Side-chain swaps in a minibinder against a Haloprofundus LEA-2 domain protein

The starting design is a helical minibinder of 76 residues. It lays its second and third helices across the strands and loops of its target, a late embryogenesis abundant protein LEA-2 subgroup domain-containing protein from Haloprofundus. All structures and changes in binding described here are computed, and none is measured.

Target sequence: MVLALTAVLFGATFQTQLAVARSDTIEASVTGIGVDDDGELLEVTVRAENPTSKSLTLSSAQVVGRSDGEELTQYGTQSLSDTVLAPREATTFTVAVELVDGKAEAARTAIEEDRIRVGGELVGYIENVRVTLGVTNDG

Starting binder sequence: SVLKLLEEAKKVFLEVKEEYPNIAEKLDRMYEDFLSAADFAYRQNPGSGDEEDFEKKMEHVVRNYYRKLEEVIKNQ

Co-folded model of the target and the binder:
């Protein structure tokens, strides 16, 4: 019994460690950028693919938007409402980033002129192990 | 100073966690997210190097964290 329980626990830990090590293969790309109707939020649409064998639950992000070196958004954490990336699946979701007061029109113009630059990190969990994914529209 | 802001935030976190042990795991994750946001803000230096500007960015990160804490506590 002890040896069998140890082997099960080791096997489960190994699969989790492997998924964490392979989390670098999880790609997240920006597929859309907009401003909400009220001009309060930069809405960044992200598509992420999970090629690992374990679910990744996204919980938060820290994403900022810029145009020509000017920061259009406030710093802080954005909540992701526990978006789940199932094994071998792609998921699309939106990160809502607070705009700096008075920057909504600058953001709309930057988006229209394809000068908006978005970058940041997504935070998630494979079981109870925290992982971080990079995201950018800057190549 | 930025160090004072970070020290105060840690004190608030520990006090809130002691007061609400039933959500300690959630509070731990929120604090880790705050630290990640603070680190991200530190790494986002578009060449200004302005210490005052960095302190203002950090003030926004800390206020964002406190707002989220307040909301979580309100729902308890």

The binder's Phe40, Ala41, Gln44, Lys57 and Val61 gather around the target's loop residue Tyr75. Further along that loop, the binder's Ala37 and Asn64 rest on Gly76, and its Asn64 and Lys68 hydrogen-bond to the Thr77 backbone. Salt bridges join the binder's Glu32 and Asp33 to the target's Arg130, its Arg43 to Glu121, and its Lys57 to Glu71. Each mutant is compared with the template, the best design so far, which at first is the starting design.

1. With alanine 37 changed to serine and alanine 41 to valine, is the binder predicted to hold the target as well as before? Yes, about as well. In helix 2, Ser37 trades packing on the target's Gly76 for a backbone hydrogen bond to Gln62, while Val41 keeps the contact with Tyr75. The binder's Asn45 gains a hydrogen bond to that tyrosine, but its Asp33 loses one to Thr77. Gains and losses may cancel, and the template stays.

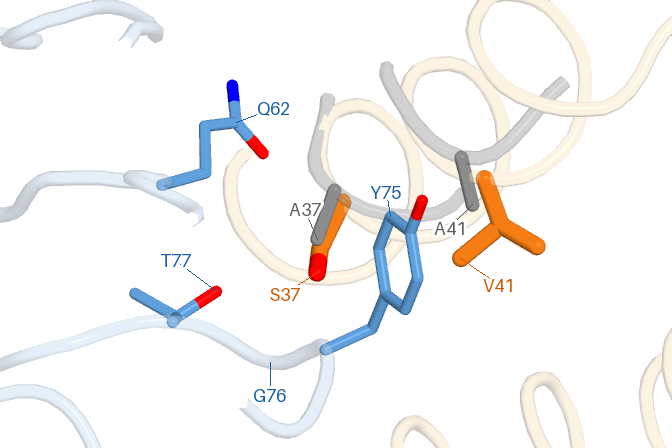
Alanine 37 to serine and alanine 41 to valine, with old side chains in gray, new ones in orange and the target's Gln62, Tyr75, Gly76 and Thr77 in blue. Here and below, any dashes link polar atoms that lie close in one sampled model; the description keeps to bonds found in a majority of the models.

2. In what direction, if any, do glutamate 25 to leucine and valine 61 to serine move predicted binding? Sharply downward, with no reliable placement on the target. Glu25 only grazes the target's Asn128, whereas Val61, in helix 3, lies against Tyr75. A small polar serine probably covers that ring poorly, though either swap could be responsible.

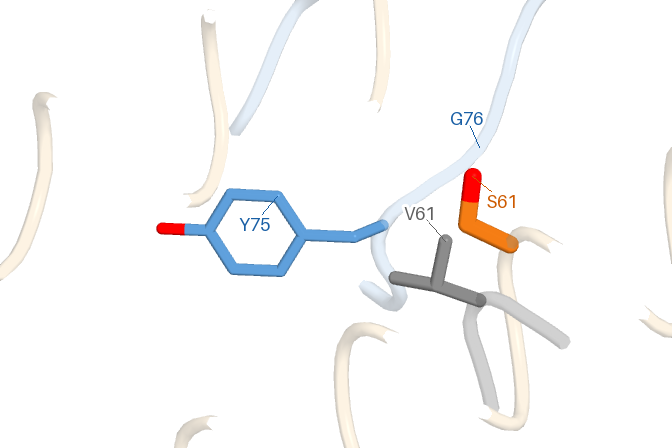
Valine 61 to serine, beside the target's Tyr75 and Gly76.

3. Given the swaps arginine 43 to glutamine and asparagine 64 to leucine, would the modelled grip be firmer? No, far weaker, and the binder's position becomes uncertain. Glutamine lacks the charge that pairs Arg43 with the target's Glu121, and leucine's side chain cannot make Asn64's hydrogen bond to the Thr77 backbone. Either loss could matter.

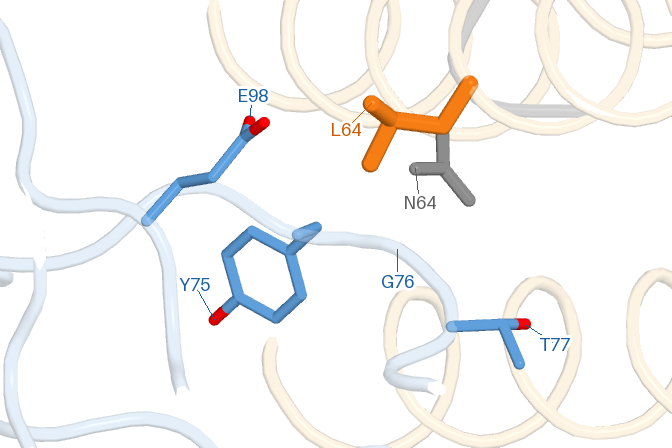
Asparagine 64 to leucine, overlaid on the template's pose near the target's Tyr75, Gly76, Thr77 and Glu98.

4. Is the glutamate 25 to lysine mutant expected to bind as well as the template? No, less well, and it has no dependable docked structure. Glu25's faint touch on the target's Asn128 does not explain this. Its negative charge may be useful, since both mutants that remove it suffer.

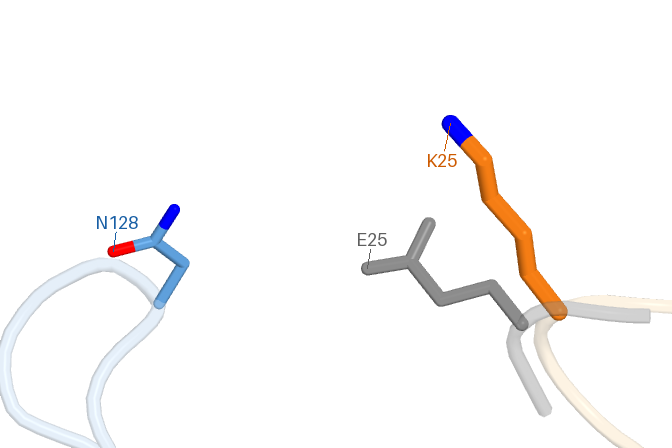
Glutamate 25 to lysine, with the target's Asn128.

5. Which way does computed binding go with glutamate 32 to aspartate and valine 72 to alanine? Upward. The shorter Asp32 keeps a backbone hydrogen bond to the target's Arg130 but gives up the salt bridge. Position 72, in helix 3, has no lasting target contact with either side chain. The contacts do not explain the gain, and neither swap can claim it alone. Both enter the template.

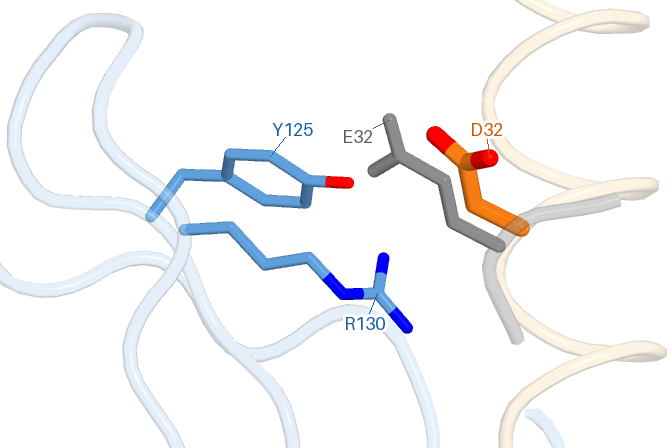
Glutamate 32 to aspartate, near the target's Tyr125 and Arg130.

6. If this template takes alanine 37 to serine alone, is a firmer hold predicted? No, a much weaker one. Ser37 hydrogen-bonds to the target's Thr77 instead of packing on Gly76, and the binder's Arg67 loses a salt bridge to Glu98. The same serine is tolerated in mutant 1, alongside Val41 and on the earlier template, so its cost seems to depend on its surroundings.

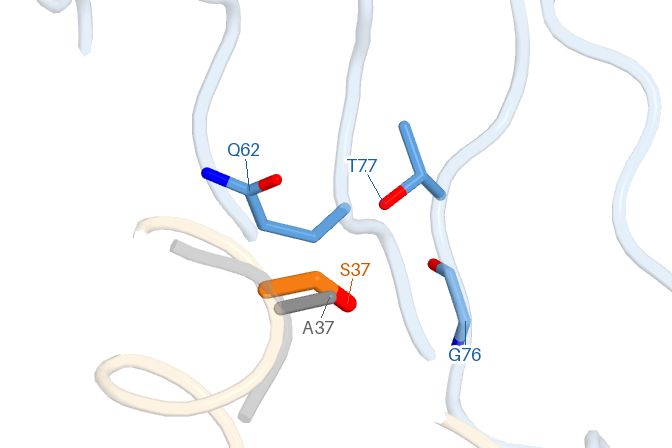
Alanine 37 to serine, with the target's Gln62, Gly76 and Thr77.

7. Does predicted binding hold up under aspartate 33 to glutamate and asparagine 45 to isoleucine? No, it falls steeply, leaving no trustworthy pose. Asp33 hydrogen-bonds to the target's Ser60, pairs with Arg130 and bonds through its backbone to Thr77. Glutamate keeps the charge but may overreach these partners. The binder's loop residue Asn45 merely brushes Tyr75, yet its swap cannot be excluded as a cause.

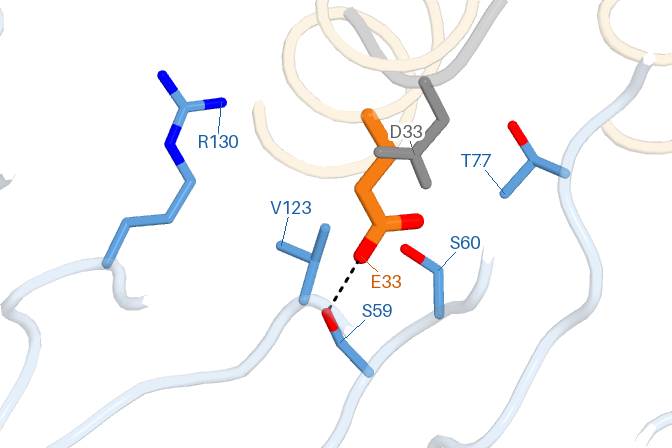
Aspartate 33 to glutamate, among the target's Ser60, Thr77 and Arg130.

8. Where does valine 61 to threonine send modelled binding? Far downward, with the binder no longer reliably placed. Threonine is nearly valine's shape, with a hydroxyl in place of a methyl group. That suggests the target's Tyr75 needs a nonpolar neighbor here, which also fits the serine in mutant 2.

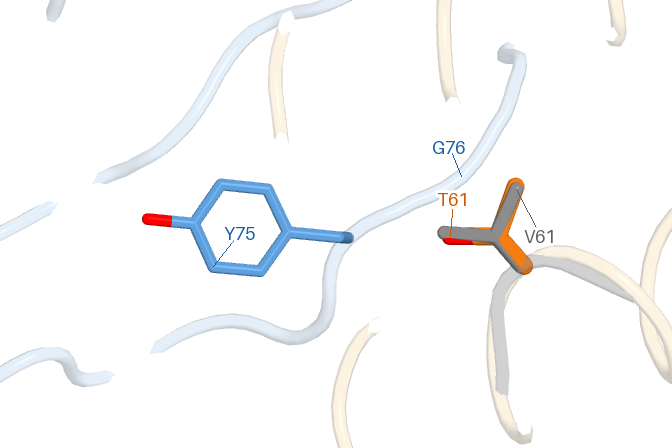
Valine 61 to threonine, superimposed on the template's pose by the target's Tyr75 and Gly76.

9. Would valine 61 to tyrosine tighten the predicted hold? No, it loosens it greatly, and no convincing complex emerges. Aromatic rings can stack, but the space Val61 fills against the target's Tyr75 is probably too small for one. Together, the swaps here point to a compact, nonpolar side chain.

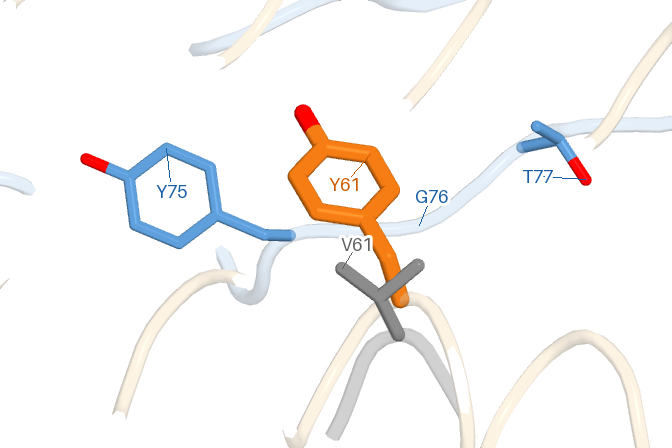
Valine 61 to tyrosine, with the target's Tyr75, Gly76 and Thr77.

10. With serine 36 to glutamine and arginine 43 to glutamate, is the binder expected to hold on as well? No, far less well, and its placement is in doubt. Ser36 hydrogen-bonds to the target's Arg130, where glutamine may be too long. Glu43 would put a negative charge where Arg43 pairs with the target's Glu121, inviting repulsion. As in mutant 3, the arginine's role is not isolated.

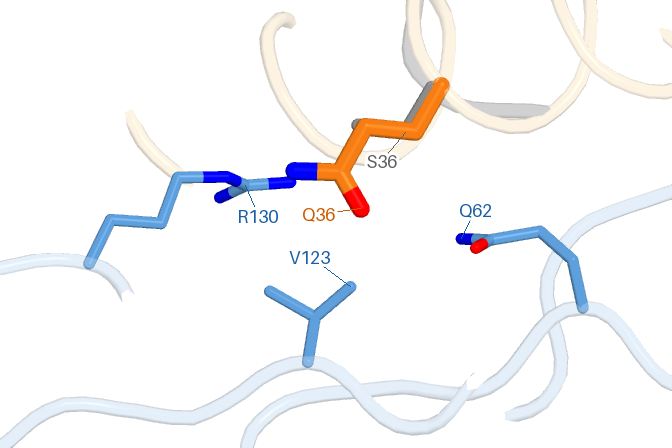
Serine 36 to glutamine, laid onto the template's pose near the target's Gln62, Val123 and Arg130.

11. How does histidine 60 to asparagine shift computed binding, if at all? Downward. In the template, this helix 3 histidine packs against the target's Gln74 and hydrogen-bonds to the Tyr75 backbone. Asparagine keeps neither contact and hydrogen-bonds to Gln74 instead. The binder's Arg29 gains a bond to Asn128, but apparently that cannot make up for the ring.

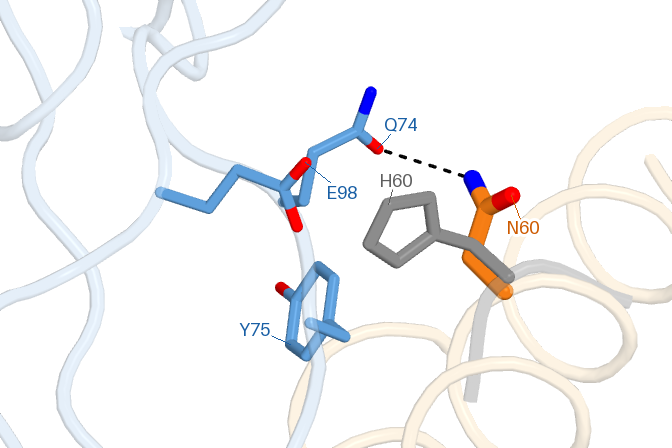
Histidine 60 to asparagine, beside the target's Gln74, Tyr75 and Glu98.

12. If the swap is alanine 41 to leucine, is the predicted grip firmer? Yes, it is. Both side chains pack on the target's Tyr75, but leucine probably buries more of the ring. It also reaches farther than the valine in mutant 1, which brings no net gain when paired with Ser37. Leu41 joins the template.

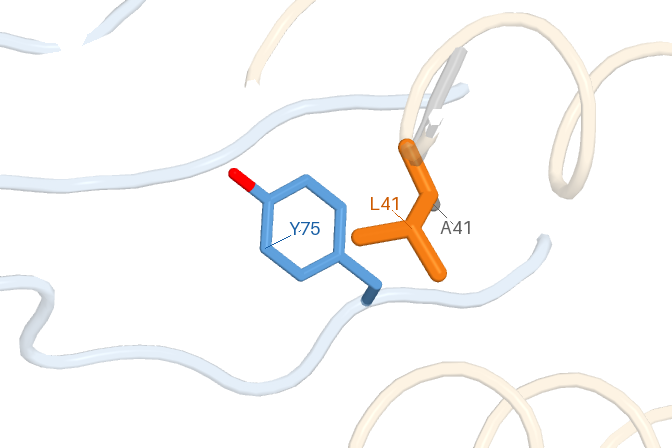
Alanine 41 to leucine, against the target's Tyr75.

13. Does the mutant with phenylalanine 34 to asparagine and phenylalanine 40 to glutamine keep its modelled hold? No, binding drops heavily and no credible pose is found. Phe40 lies across the target's Gln62, Val64, Tyr75 and Gly120, a patch that polar glutamine may fill poorly. Phe34 scarcely reaches the target's Thr77 but could support the binder's own fold, so both swaps are suspect.

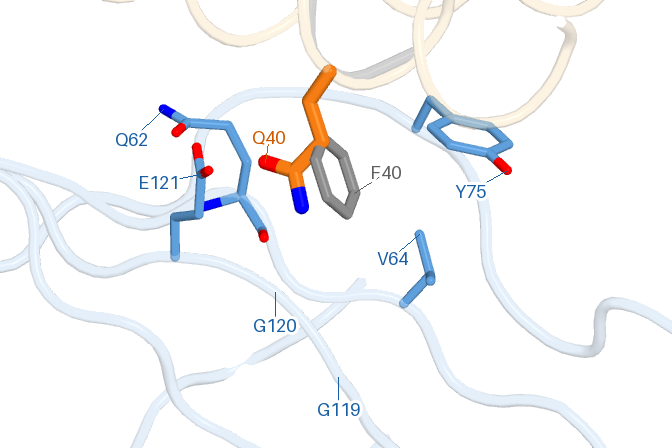
Phenylalanine 40 to glutamine, overlaid on the template's pose among the target's Gln62, Val64, Tyr75 and Gly120.

14. In what direction does aspartate 32 to leucine move predicted binding? In neither; it stays about level. The hydrogen bond to the target's Arg130 comes from the binder's backbone and survives, and leucine adds packing on the arginine. A negative charge seems dispensable here, but without a gain the template keeps Asp32.

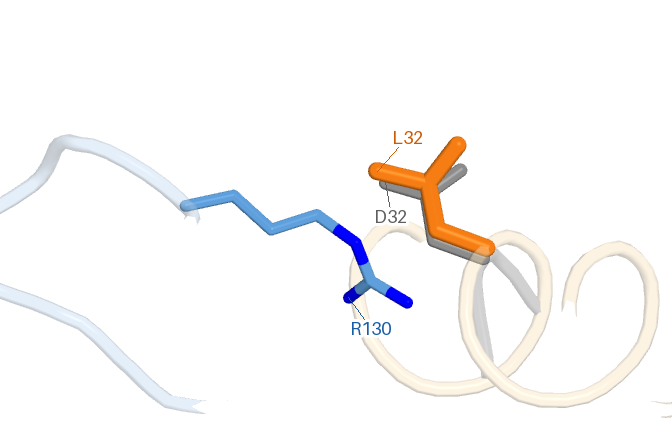
Aspartate 32 to leucine, next to the target's Arg130.

15. Would asparagine 64 to histidine give a stronger computed hold? No, a far weaker one. His64 keeps the packing on the target's Gly76 and the bond to the Thr77 backbone, and it packs on Thr77 too. However, the binder's Lys68 loses its packing and hydrogen bond with Thr77, and its Arg67 parts from Glu98. The bulkier ring appears to displace its helix 3 neighbors.

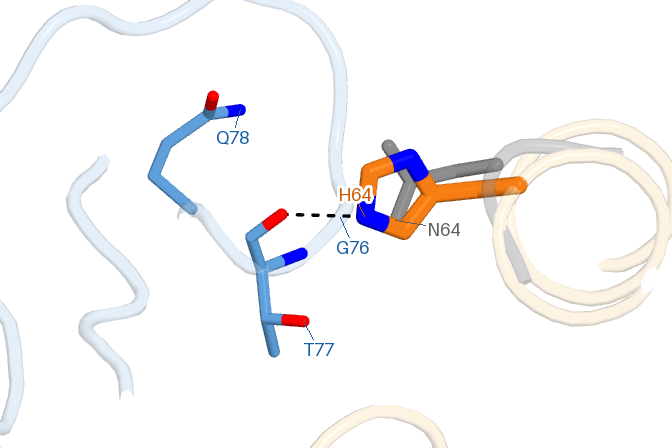
Asparagine 64 to histidine, with the target's Gly76, Thr77 and Gln78.

16. Is the predicted hold preserved with alanine 37 to leucine and lysine 68 to arginine? No, it is much poorer, with no well-defined pose. Ala37 sits directly on the target's Gly76, probably leaving little room for leucine. Arginine keeps Lys68's charge, but its broader tip may fit Thr77 badly. Their effects cannot be separated.

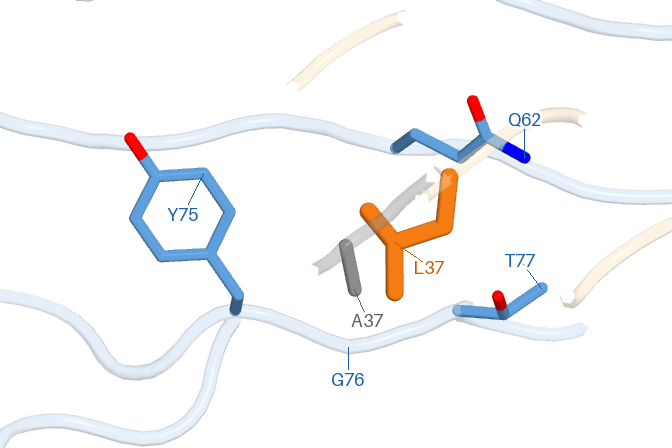
Alanine 37 to leucine, near the target's Gln62, Tyr75, Gly76 and Thr77.

17. Which way does aspartate 33 to proline push expected binding? Steeply downward, and the binder's position is unresolved. Proline cannot supply Asp33's hydrogen bond to the target's Ser60 or its salt bridge to Arg130, and it may kink helix 2. Taken with mutant 7, this suggests that the site favors a short acidic side chain.

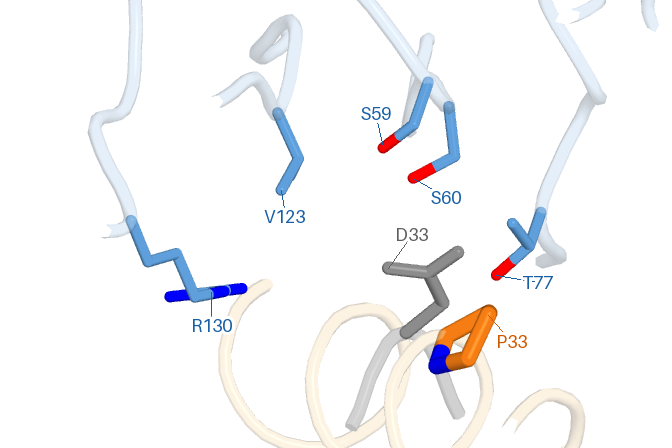
Aspartate 33 to proline, among the target's Ser60, Thr77 and Arg130.

18. Given phenylalanine 40 to methionine, is the binder predicted to hold more firmly? Yes, more firmly. Met40 keeps the packing on the target's Gln62, Tyr75 and Gly120 but lets go of Val64. The binder's Ser36 now packs on Gln62 and its Asn45 hydrogen-bonds to Tyr75, while its Asp32 loses the backbone bond to Arg130. Flexible like glutamine but nonpolar, methionine may let the surfaces settle together better. It enters the template.

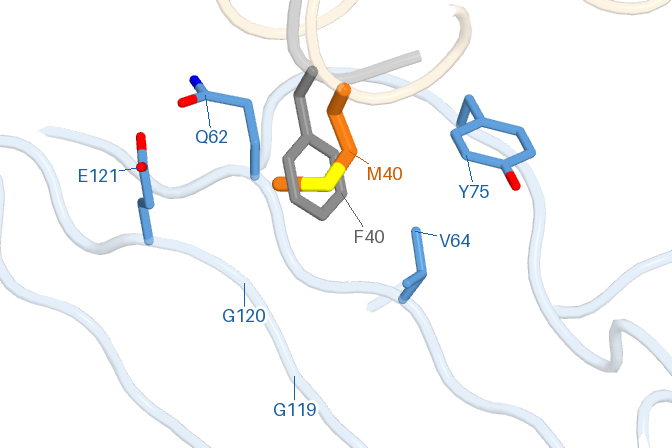
Phenylalanine 40 to methionine, with the target's Gln62, Val64, Tyr75 and Gly120.

Mutant 18 is the best design overall, with far better predicted binding than the start and a confidently modelled interface. It carries glutamate 32 to aspartate, phenylalanine 40 to methionine, alanine 41 to leucine and valine 72 to alanine.

Final binder sequence: SVLKLLEEAKKVFLEVKEEYPNIAEKLDRMYDDFLSAADMLYRQNPGSGDEEDFEKKMEHVVRNYYRKLEEAIKNQ

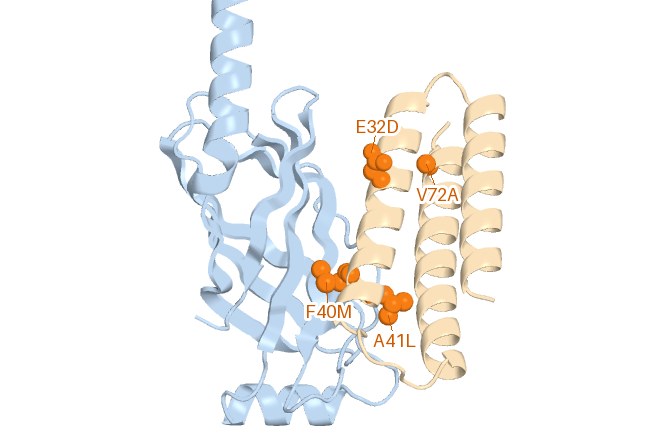
The whole final complex, with the target in pale blue, the binder in pale orange and the side chains that differ from the start as orange spheres.

The predictions favor a binder that surrounds the target's Tyr75 with well-fitted nonpolar side chains: flexible methionine at 40, leucine at 41 and compact valine at 61. Along the rest of that loop, they favor the histidine ring at binder position 60, a small alanine at 37 over Gly76, and a modestly sized hydrogen-bonding asparagine at 64, which leaves Lys68 in reach of Thr77. Toward the target's Ser60 and Arg130, they favor the short acid Asp33, while neighboring position 32 accepts either aspartate or leucine. The binder's Ser36, Arg43 and Lys68 also look worth keeping, though each is only changed alongside another residue.

The swaps to avoid, on these predictions, are a polar or bulky side chain at binder position 61, extra bulk at 37 or 64, proline at 33 and lysine at 25. A new hydrogen bond is no guarantee of better predicted binding, especially when it costs existing packing against the target's loop from Gln74 to Thr77.